Shaping a nanobody against a focadhesin-like protein

The target, a focadhesin-like protein from Neognathae: MLGSMPKLRAITLRLMTSLWERQDRIYPELQKYLVMSDTPSLSVDKDAQWEKLIAKAACIRDICRKRPYQHGADMLAAISQVLNECTKPDQASPAAIVLEGLRALCEAEVVSI

The starting nanobody: QVQLQESGGGLVAAGGSLRLSCAASGNTFGINRMGWYRQAPGKERELVASISRRGIAYYADSVKGRFTISRDNAKNTVYLAMASLKPEDTAVYYCAASRFKIKFGGYLKLVPGWYWGQGTQVTVSS

In silico complex, binder last:
């Protein structure tokens, strides 16, 4: 259900990211929302999809910065997913945000080039 | 393709010490982090400590100040020195090694590589 409502999913991700920043034990539930597949809807709201993508990218970046060793490997798949969704020039901001997350993982040496 | 061999587990009294070792063999080129996870009965596996090739270490809050991770890159071996052991440290300790690499070829490609040992039991008696 939430996968077909991108505006609600964006709000939910922002809320859960804020809660997770206070308590890492929230992470399993947050990760479930983060990797949840989108369900096709009868109409596409591009602004809502962009808000969802931004919220997802920011969540990934924050996890990579704060808990790179605990959760960083999980975030590699999420980073790849976001970058695959950002194929157009007007989607540069979500891509830049997740690349900040990838940078944090490289600095922590969770991943190498 | 990478084999991890753990040693050093056993039974020890509370307040005691143990030193775990884990040697990596096989195709070890490109391993970037090595470390230790543990799993107590009925609990989820948790990261205890890890260390990069260049020596950047991470410790879980529960073991900071008591455990020290170190690495001998020439031997592809990681060590966990455990001091001031408590009964709550009782768990199966698993060695882990990661080789995650970014390849650029017109698009981002992640090369997966996560390897595990078979585990060694550490039991701390009260």
């Amino acid at each position: 259900m939430l996968g077909s409502m991108p505006k609600l999913r964006a709000i939910t991700l922002r809320l859960m990211t804020s809660l997770w920043e206070r308590q890492d034990r929230i992470y399993p539930e947050l990760q479930k929302y983060l990797v949840m597949s989108d369900t096709p809807s009868l109409s596409v709201d591009k602004d809502a999809q962009w808000e969802k993508l931004i919220a997802k990218a920011a969540c990934i970046r924050d996890i990579c910065r704060k808990r790179p060793y605990q959760h960083g490997a999980d975030m590699l798949a999420a980073i790849s997913q976001v970058l695959n969704e950002c194929t157009k020039p007007d989607q540069a901001s979500p891509a830049a945000i997740v690349l900040e997350g990838l940078r944090a993982l490289c600095e922590a040496e969770v991943v190498s080039i | 393709q990478v084999q991890l061999q753990e040693s050093g587990g056993g039974l020890v009294a509370a307040g005691g010490s143990l030193r775990l070792s884990c040697a990596a063999s096989g195709n070890t080129f490109g391993i970037n982090r090595m470390g230790w996870y543990r799993q107590a009965p009925g609990k989820e596996r948790e990261l205890v400590a890890s260390i990069s090739r260049r020596g950047i270490a991470y410790y879980a809050d529960s073991v900071k100040g008591r455990f020290t991770i170190s690495r001998d890159n020439a031997k592809n071996t990681v060590y966990l020195a455990m001091a001031s052991l408590k009964p709550e440290d009782t768990a199966v300790y698993y060695c882990a090694a990661s080789r995650f690499k970014i390849k650029f070829g017109g698009y981002l490609k992640l090369v997966p590589g996560w390897y595990w040992g078979q585990g060694t039991q550490v039991t701390v008696s009260s």

The site spans target helices carrying Tyr69, Ala73, Leu76, Leu83 and Leu102, plus a loop from Glu109 to Ile113. The binder's CDR1 and CDR2 gather around target Glu109, while CDR3 covers the leucines and pairs its backbone with target Ser112. Numbering is sequential along each chain, with no antibody scheme. All structures and binding outcomes here are computed, not measured.

Do Asn32→Ala and Phe100→Leu undermine what the starting design does well? Yes, predicted binding weakens, and the mutant has no reliable pose. Asn32 hydrogen-bonds to the backbone of target Val110, which alanine's side chain cannot do, and Phe100 rests on target Ala73, Leu76 and Val111. Either mutation could be responsible.

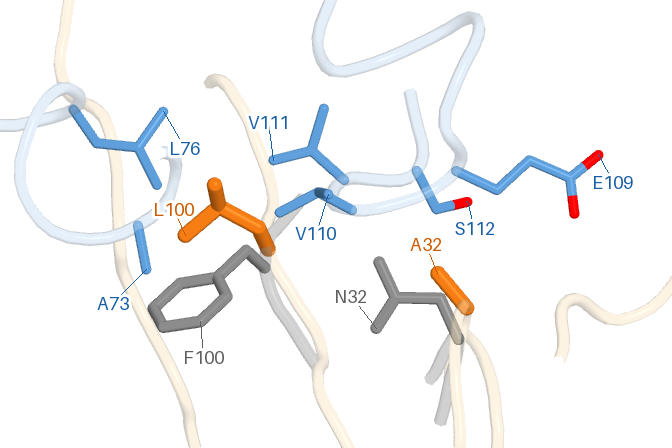
Asn32→Ala and Phe100→Leu near target Leu76 and Val110, with old side chains gray, new ones orange and target residues blue. Each close-up shows one of several predicted models, with close polar atoms joined by dashes; some don't hold up in repeat predictions, and the text doesn't count them.

Does the mutant with Ile56→Lys and Lys101→Tyr lose affinity? No, it is predicted to gain affinity and becomes the running best. Both old residues only graze the target. Lys56 hydrogen-bonds to the backbone of target Glu107 and lies against Ala108 and Glu109, an acidic stretch that plausibly welcomes its charge. Tyr101 settles against target Ser112. Binder Leu108 loosens from target Leu83, and the two mutations' shares of the gain are unknown.

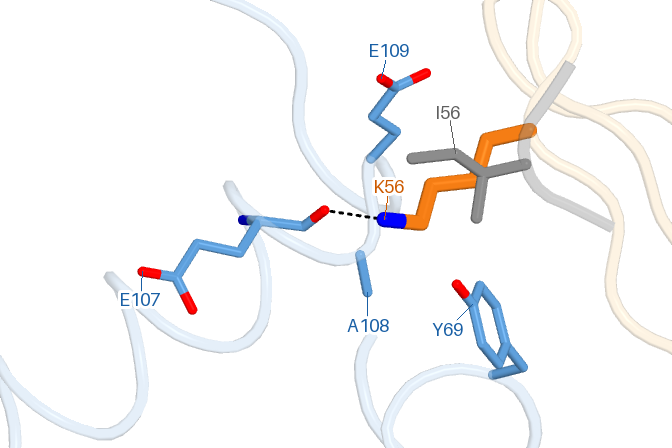
Ile56→Lys beside target Glu107, Ala108 and Glu109.

What impact do Ser50→Asn and Phe100→Lys have? Predicted binding strength falls sharply, leaving no dependable pose. Ser50 merely brushes target Tyr69, whereas Phe100 sits on target Ala73 and Leu76. A charge on that nonpolar patch is a likely cost, though Asn50 may contribute.

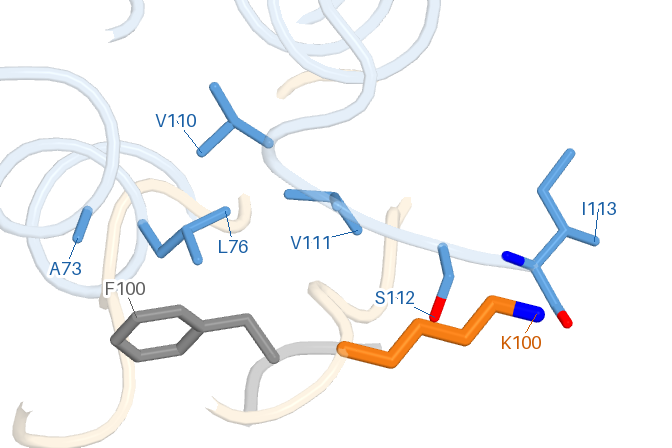
Phe100→Lys laid onto the earlier pose, near target Ala73 and Leu76.

Do Ser52→Glu and Tyr58→Asn undermine the running best? Yes, severely in the prediction, which cannot place the binder with confidence. Ser52 hydrogen-bonds to target Glu109, where a longer, acidic side chain could crowd and repel. Asparagine also lacks the ring that Tyr58 lays against target Tyr69 and Gln70.

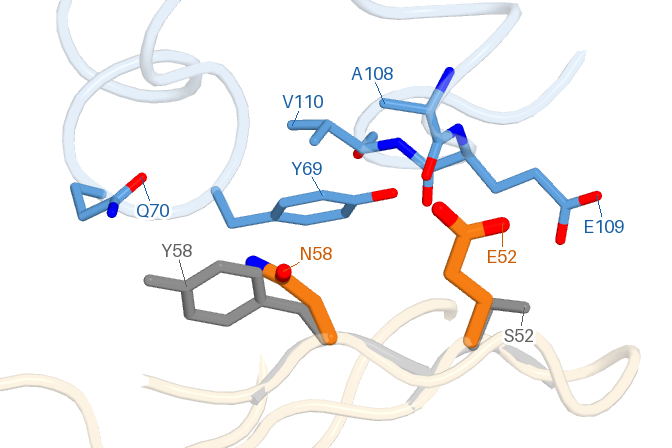
Ser52→Glu and Tyr58→Asn laid onto the earlier pose, near target Tyr69, Gln70 and Glu109.

Does the Leu108→Pro mutant lose affinity? Yes, much of its predicted affinity goes, along with any clear pose. Binder Leu108 only skims target Leu83 and Leu102, so lost contacts explain little. The leucine may help shape CDR3 in a way that rigid proline cannot.

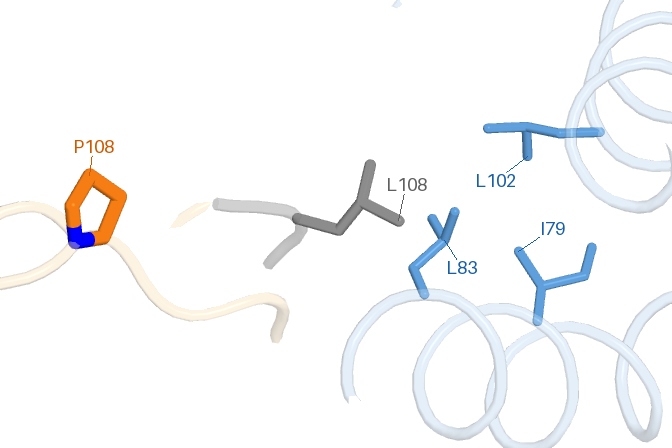
Leu108→Pro laid onto the earlier pose, near target Leu83 and Leu102.

How do Arg54→Tyr and Leu108→Ile affect binding strength? It is predicted to drop steeply, with no trustworthy pose. Tyrosine removes the positive charge Arg54 holds against target Glu109. Isoleucine keeps binder position 108 nonpolar but branches nearer the backbone, which might disturb the loop. The two effects cannot be separated.

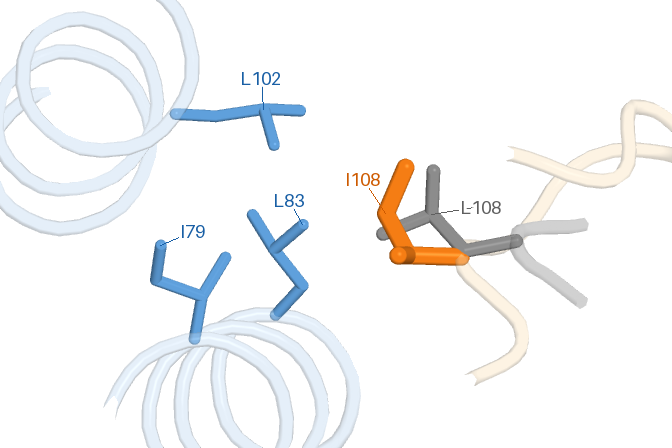
Leu108→Ile near target Ile79, Leu83 and Leu102.

Does Pro112→Arg undermine the running best? No, it builds on it in the prediction and is carried forward. Binder Pro112 makes no lasting contact, but arginine reaches target Leu76, probably using the nonpolar stem of its side chain. Binder Phe100 also gains target Val110, and binder Leu110 gains target Ile79, suggesting that CDR3 seats more closely.

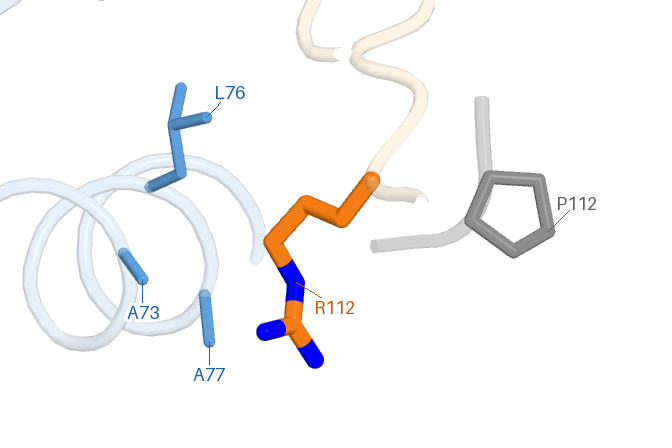
Pro112→Arg near target Ala73, Leu76 and Ala77, with the old binder laid onto the new pose.

Does the Ala57→Thr mutant lose affinity? No, predicted affinity is about the same, and the running best stays. Neither residue touches the target consistently, which probably explains the indifference.

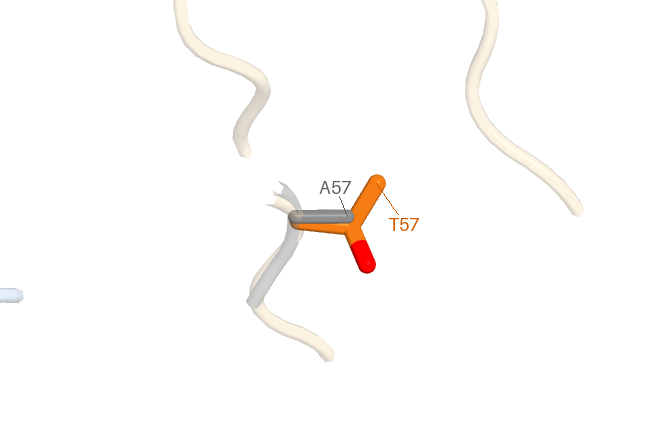
Ala57→Thr, with no target residue close enough to draw.

What do Ser52→Gly and Phe100→Leu do to binding strength? It is predicted to be essentially unaffected, and neither is kept. Leu100 reaches the same target residues as phenylalanine and preserves the backbone bond to target Ser112. Glycine gives up serine's hydrogen bond to target Glu109, but binder Arg54 and Lys56 form backbone bonds to that residue, perhaps compensating. Binder Asn32 and Lys56 lose their bonds to target Val110 and Glu107, respectively. Leucine's acceptability here casts suspicion on Asn32→Ala in the first mutant, though the background differs.

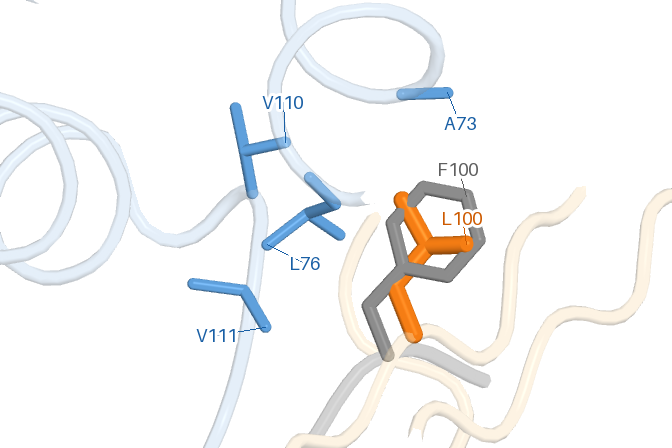
Phe100→Leu among target Ala73, Leu76, Val110 and Val111.

Does Asn32→His undermine the running best? Yes, predicted binding suffers greatly, and no convincing pose remains. Asn32 hydrogen-bonds to both target Ser112 and the backbone of target Val110. Histidine is polar too, but its ring presumably cannot reproduce the small amide's geometry.

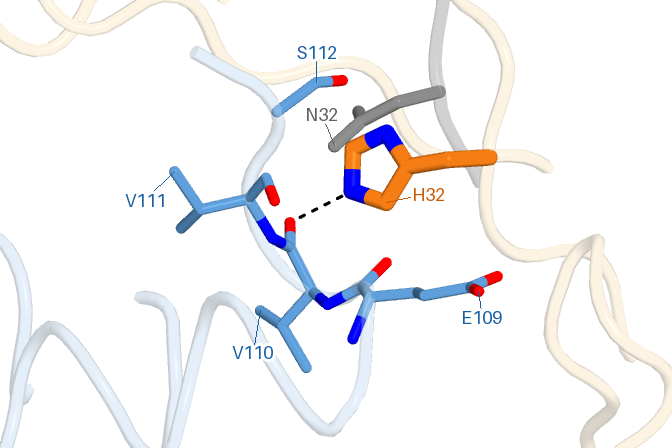
Asn32→His beside target Val110 and Ser112.

Does the mutant with Phe100→Met and Leu108→Lys lose affinity? Yes, the predicted loss is large. Met100 keeps most of phenylalanine's contacts, missing only target Val110. Lys108 abandons target Leu102 and just grazes target Ser80 and Asn84. Binder Leu110 also leaves target Leu102, shifting to Ser80, while binder Tyr107 meets target Leu83. Uncovering that nonpolar patch seems the likelier cause, though neither mutation is isolated.

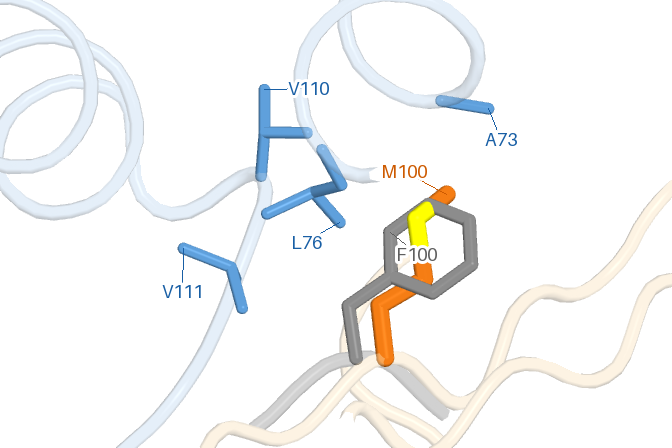
Phe100→Met among target Ala73, Leu76, Val110 and Val111.

What impact do Arg33→Val and Lys56→Ile have? Predicted binding strength decreases greatly, and the pose becomes uncertain. Arg33 lies across target Tyr69, Glu109 and Val110 and hydrogen-bonds to the loop's backbone, which valine's short side chain cannot match. Ile56 forfeits lysine's bond to target Glu107. Since the starting design holds a pose with Ile56, losing the arginine probably matters more.

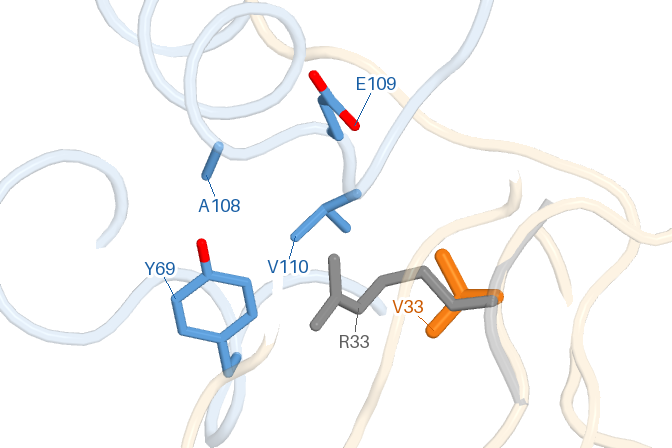
Arg33→Val laid onto the earlier pose, near target Tyr69, Ala108 and Glu109.

Do Tyr58→Asn and Tyr101→Val undermine the running best? Yes, modelled binding is far weaker, without a settled pose. Tyr58 stacks against target Tyr69 and hydrogen-bonds to target Gln70, while Tyr101 covers target Ser112. Both replacements are smaller and may fall short of these partners, but neither is tested alone.

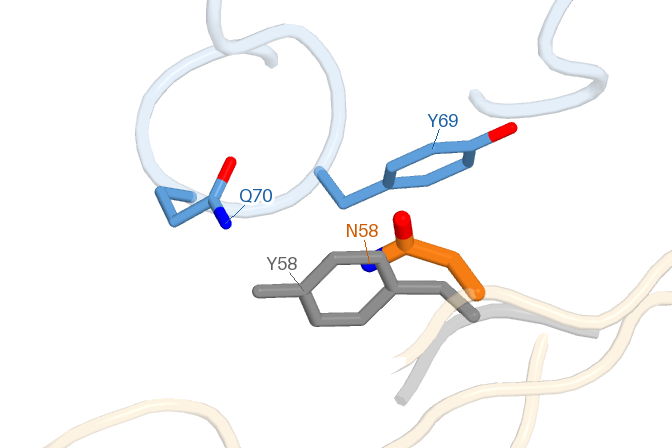
Tyr58→Asn near target Tyr69 and Gln70.

Does the mutant with Ala57→Thr and Ile102→Met lose affinity? No, it gains predicted affinity and becomes the running best. Thr57 only brushes target Tyr69 and is neutral alone, which points to methionine or the combination. Met102 keeps the contact with target Leu102 and the backbone bond to target Ser112, but releases target Val111. Binder Phe104 now lies on target Leu83, Leu102 and Ile113, perhaps because flexible methionine makes room. This apparently outweighs binder Leu110 leaving target Ile79 and Leu102, and binder Asn32 losing its bond to target Val110.

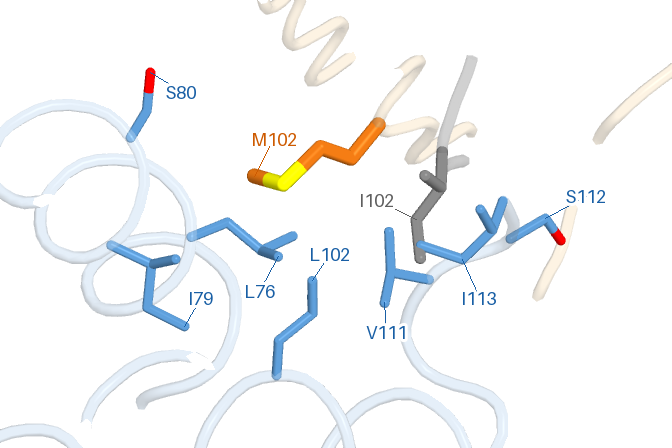
Ile102→Met near target Leu102, Val111 and Ser112.

How does Ser52→Lys affect binding strength? It is predicted to plunge, with no reliable pose. Lysine might seem a natural partner for target Glu109, to which Ser52 hydrogen-bonds. Yet mutants with either charge here fare badly while the glycine mutant keeps pace, so limited space is the likelier explanation.

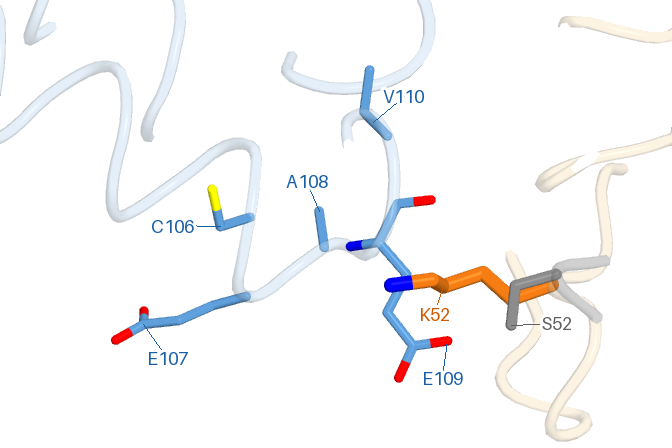
Ser52→Lys laid onto the earlier pose, beside target Glu109.

Do Tyr58→Ser and Met102→His undermine the running best? Yes, heavily in the prediction, which finds no firm placement. Serine is probably too short to replace tyrosine against target Tyr69 and Gln70. Histidine brings a polar ring to where methionine meets the nonpolar target Leu102. Either could account for the result.

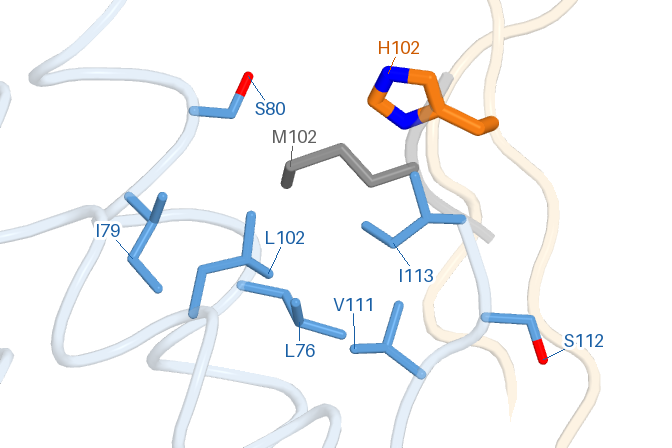
Met102→His laid onto the earlier pose, near target Leu102 and Ser112.

Does the mutant with Asn32→Ser and Arg33→His lose affinity? Yes, predicted affinity falls a long way, and the pose is unresolved. Both replacements are shorter, endangering Asn32's hydrogen bond to target Ser112 and Arg33's to the backbone of target Ala108. Histidine also largely lacks arginine's charge beside target Glu109. Their separate costs are unknown.

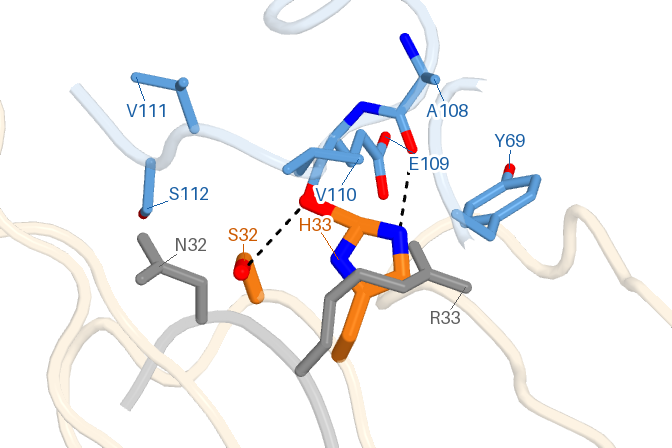
Asn32→Ser and Arg33→His laid onto the earlier pose, near target Ala108, Glu109 and Ser112.

The best design overall carries Ile56→Lys, Ala57→Thr, Lys101→Tyr, Ile102→Met and Pro112→Arg. It is predicted to bind far better than the start, with moderate confidence in its interface.

Its sequence: QVQLQESGGGLVAAGGSLRLSCAASGNTFGINRMGWYRQAPGKERELVASISRRGKTYYADSVKGRFTISRDNAKNTVYLAMASLKPEDTAVYYCAASRFYMKFGGYLKLVRGWYWGQGTQVTVSS

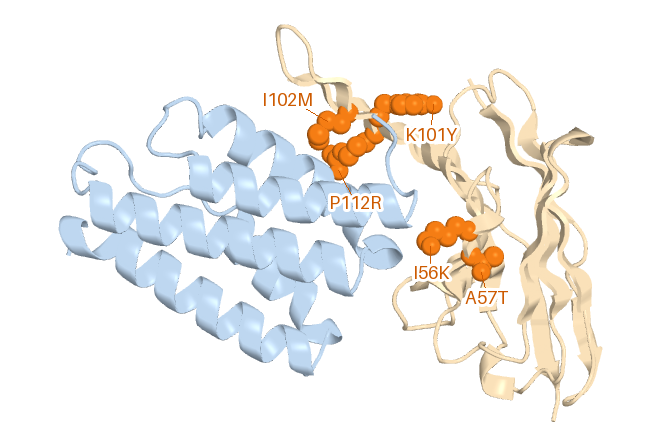
The final complex, with the target pale blue, the binder pale orange and side chains that differ from the start as orange spheres.

Around target Glu109, the predictions favor positive binder side chains at 33, 54 and 56, a small residue at 52, and asparagine at 32 to hydrogen-bond with the target loop. They favor Tyr58 against target Tyr69 and Gln70, and Tyr101 against target Ser112.

Over the target helices, they favor a nonpolar CDR3: phenylalanine or possibly leucine at 100, methionine at 102, Phe104, Leu108 and Leu110, with the backbone of 100 and 102 bonded to target Ser112. Binder Arg112 adds to this, finally resting on target Ala73 and hydrogen-bonding to its backbone.

The clearest things to avoid are lysine at binder position 52, histidine at 32 and proline at 108. Paired mutations also argue, less directly, against shortening Arg33 or Tyr58 and against charged or polar side chains at 100, 102 and 108.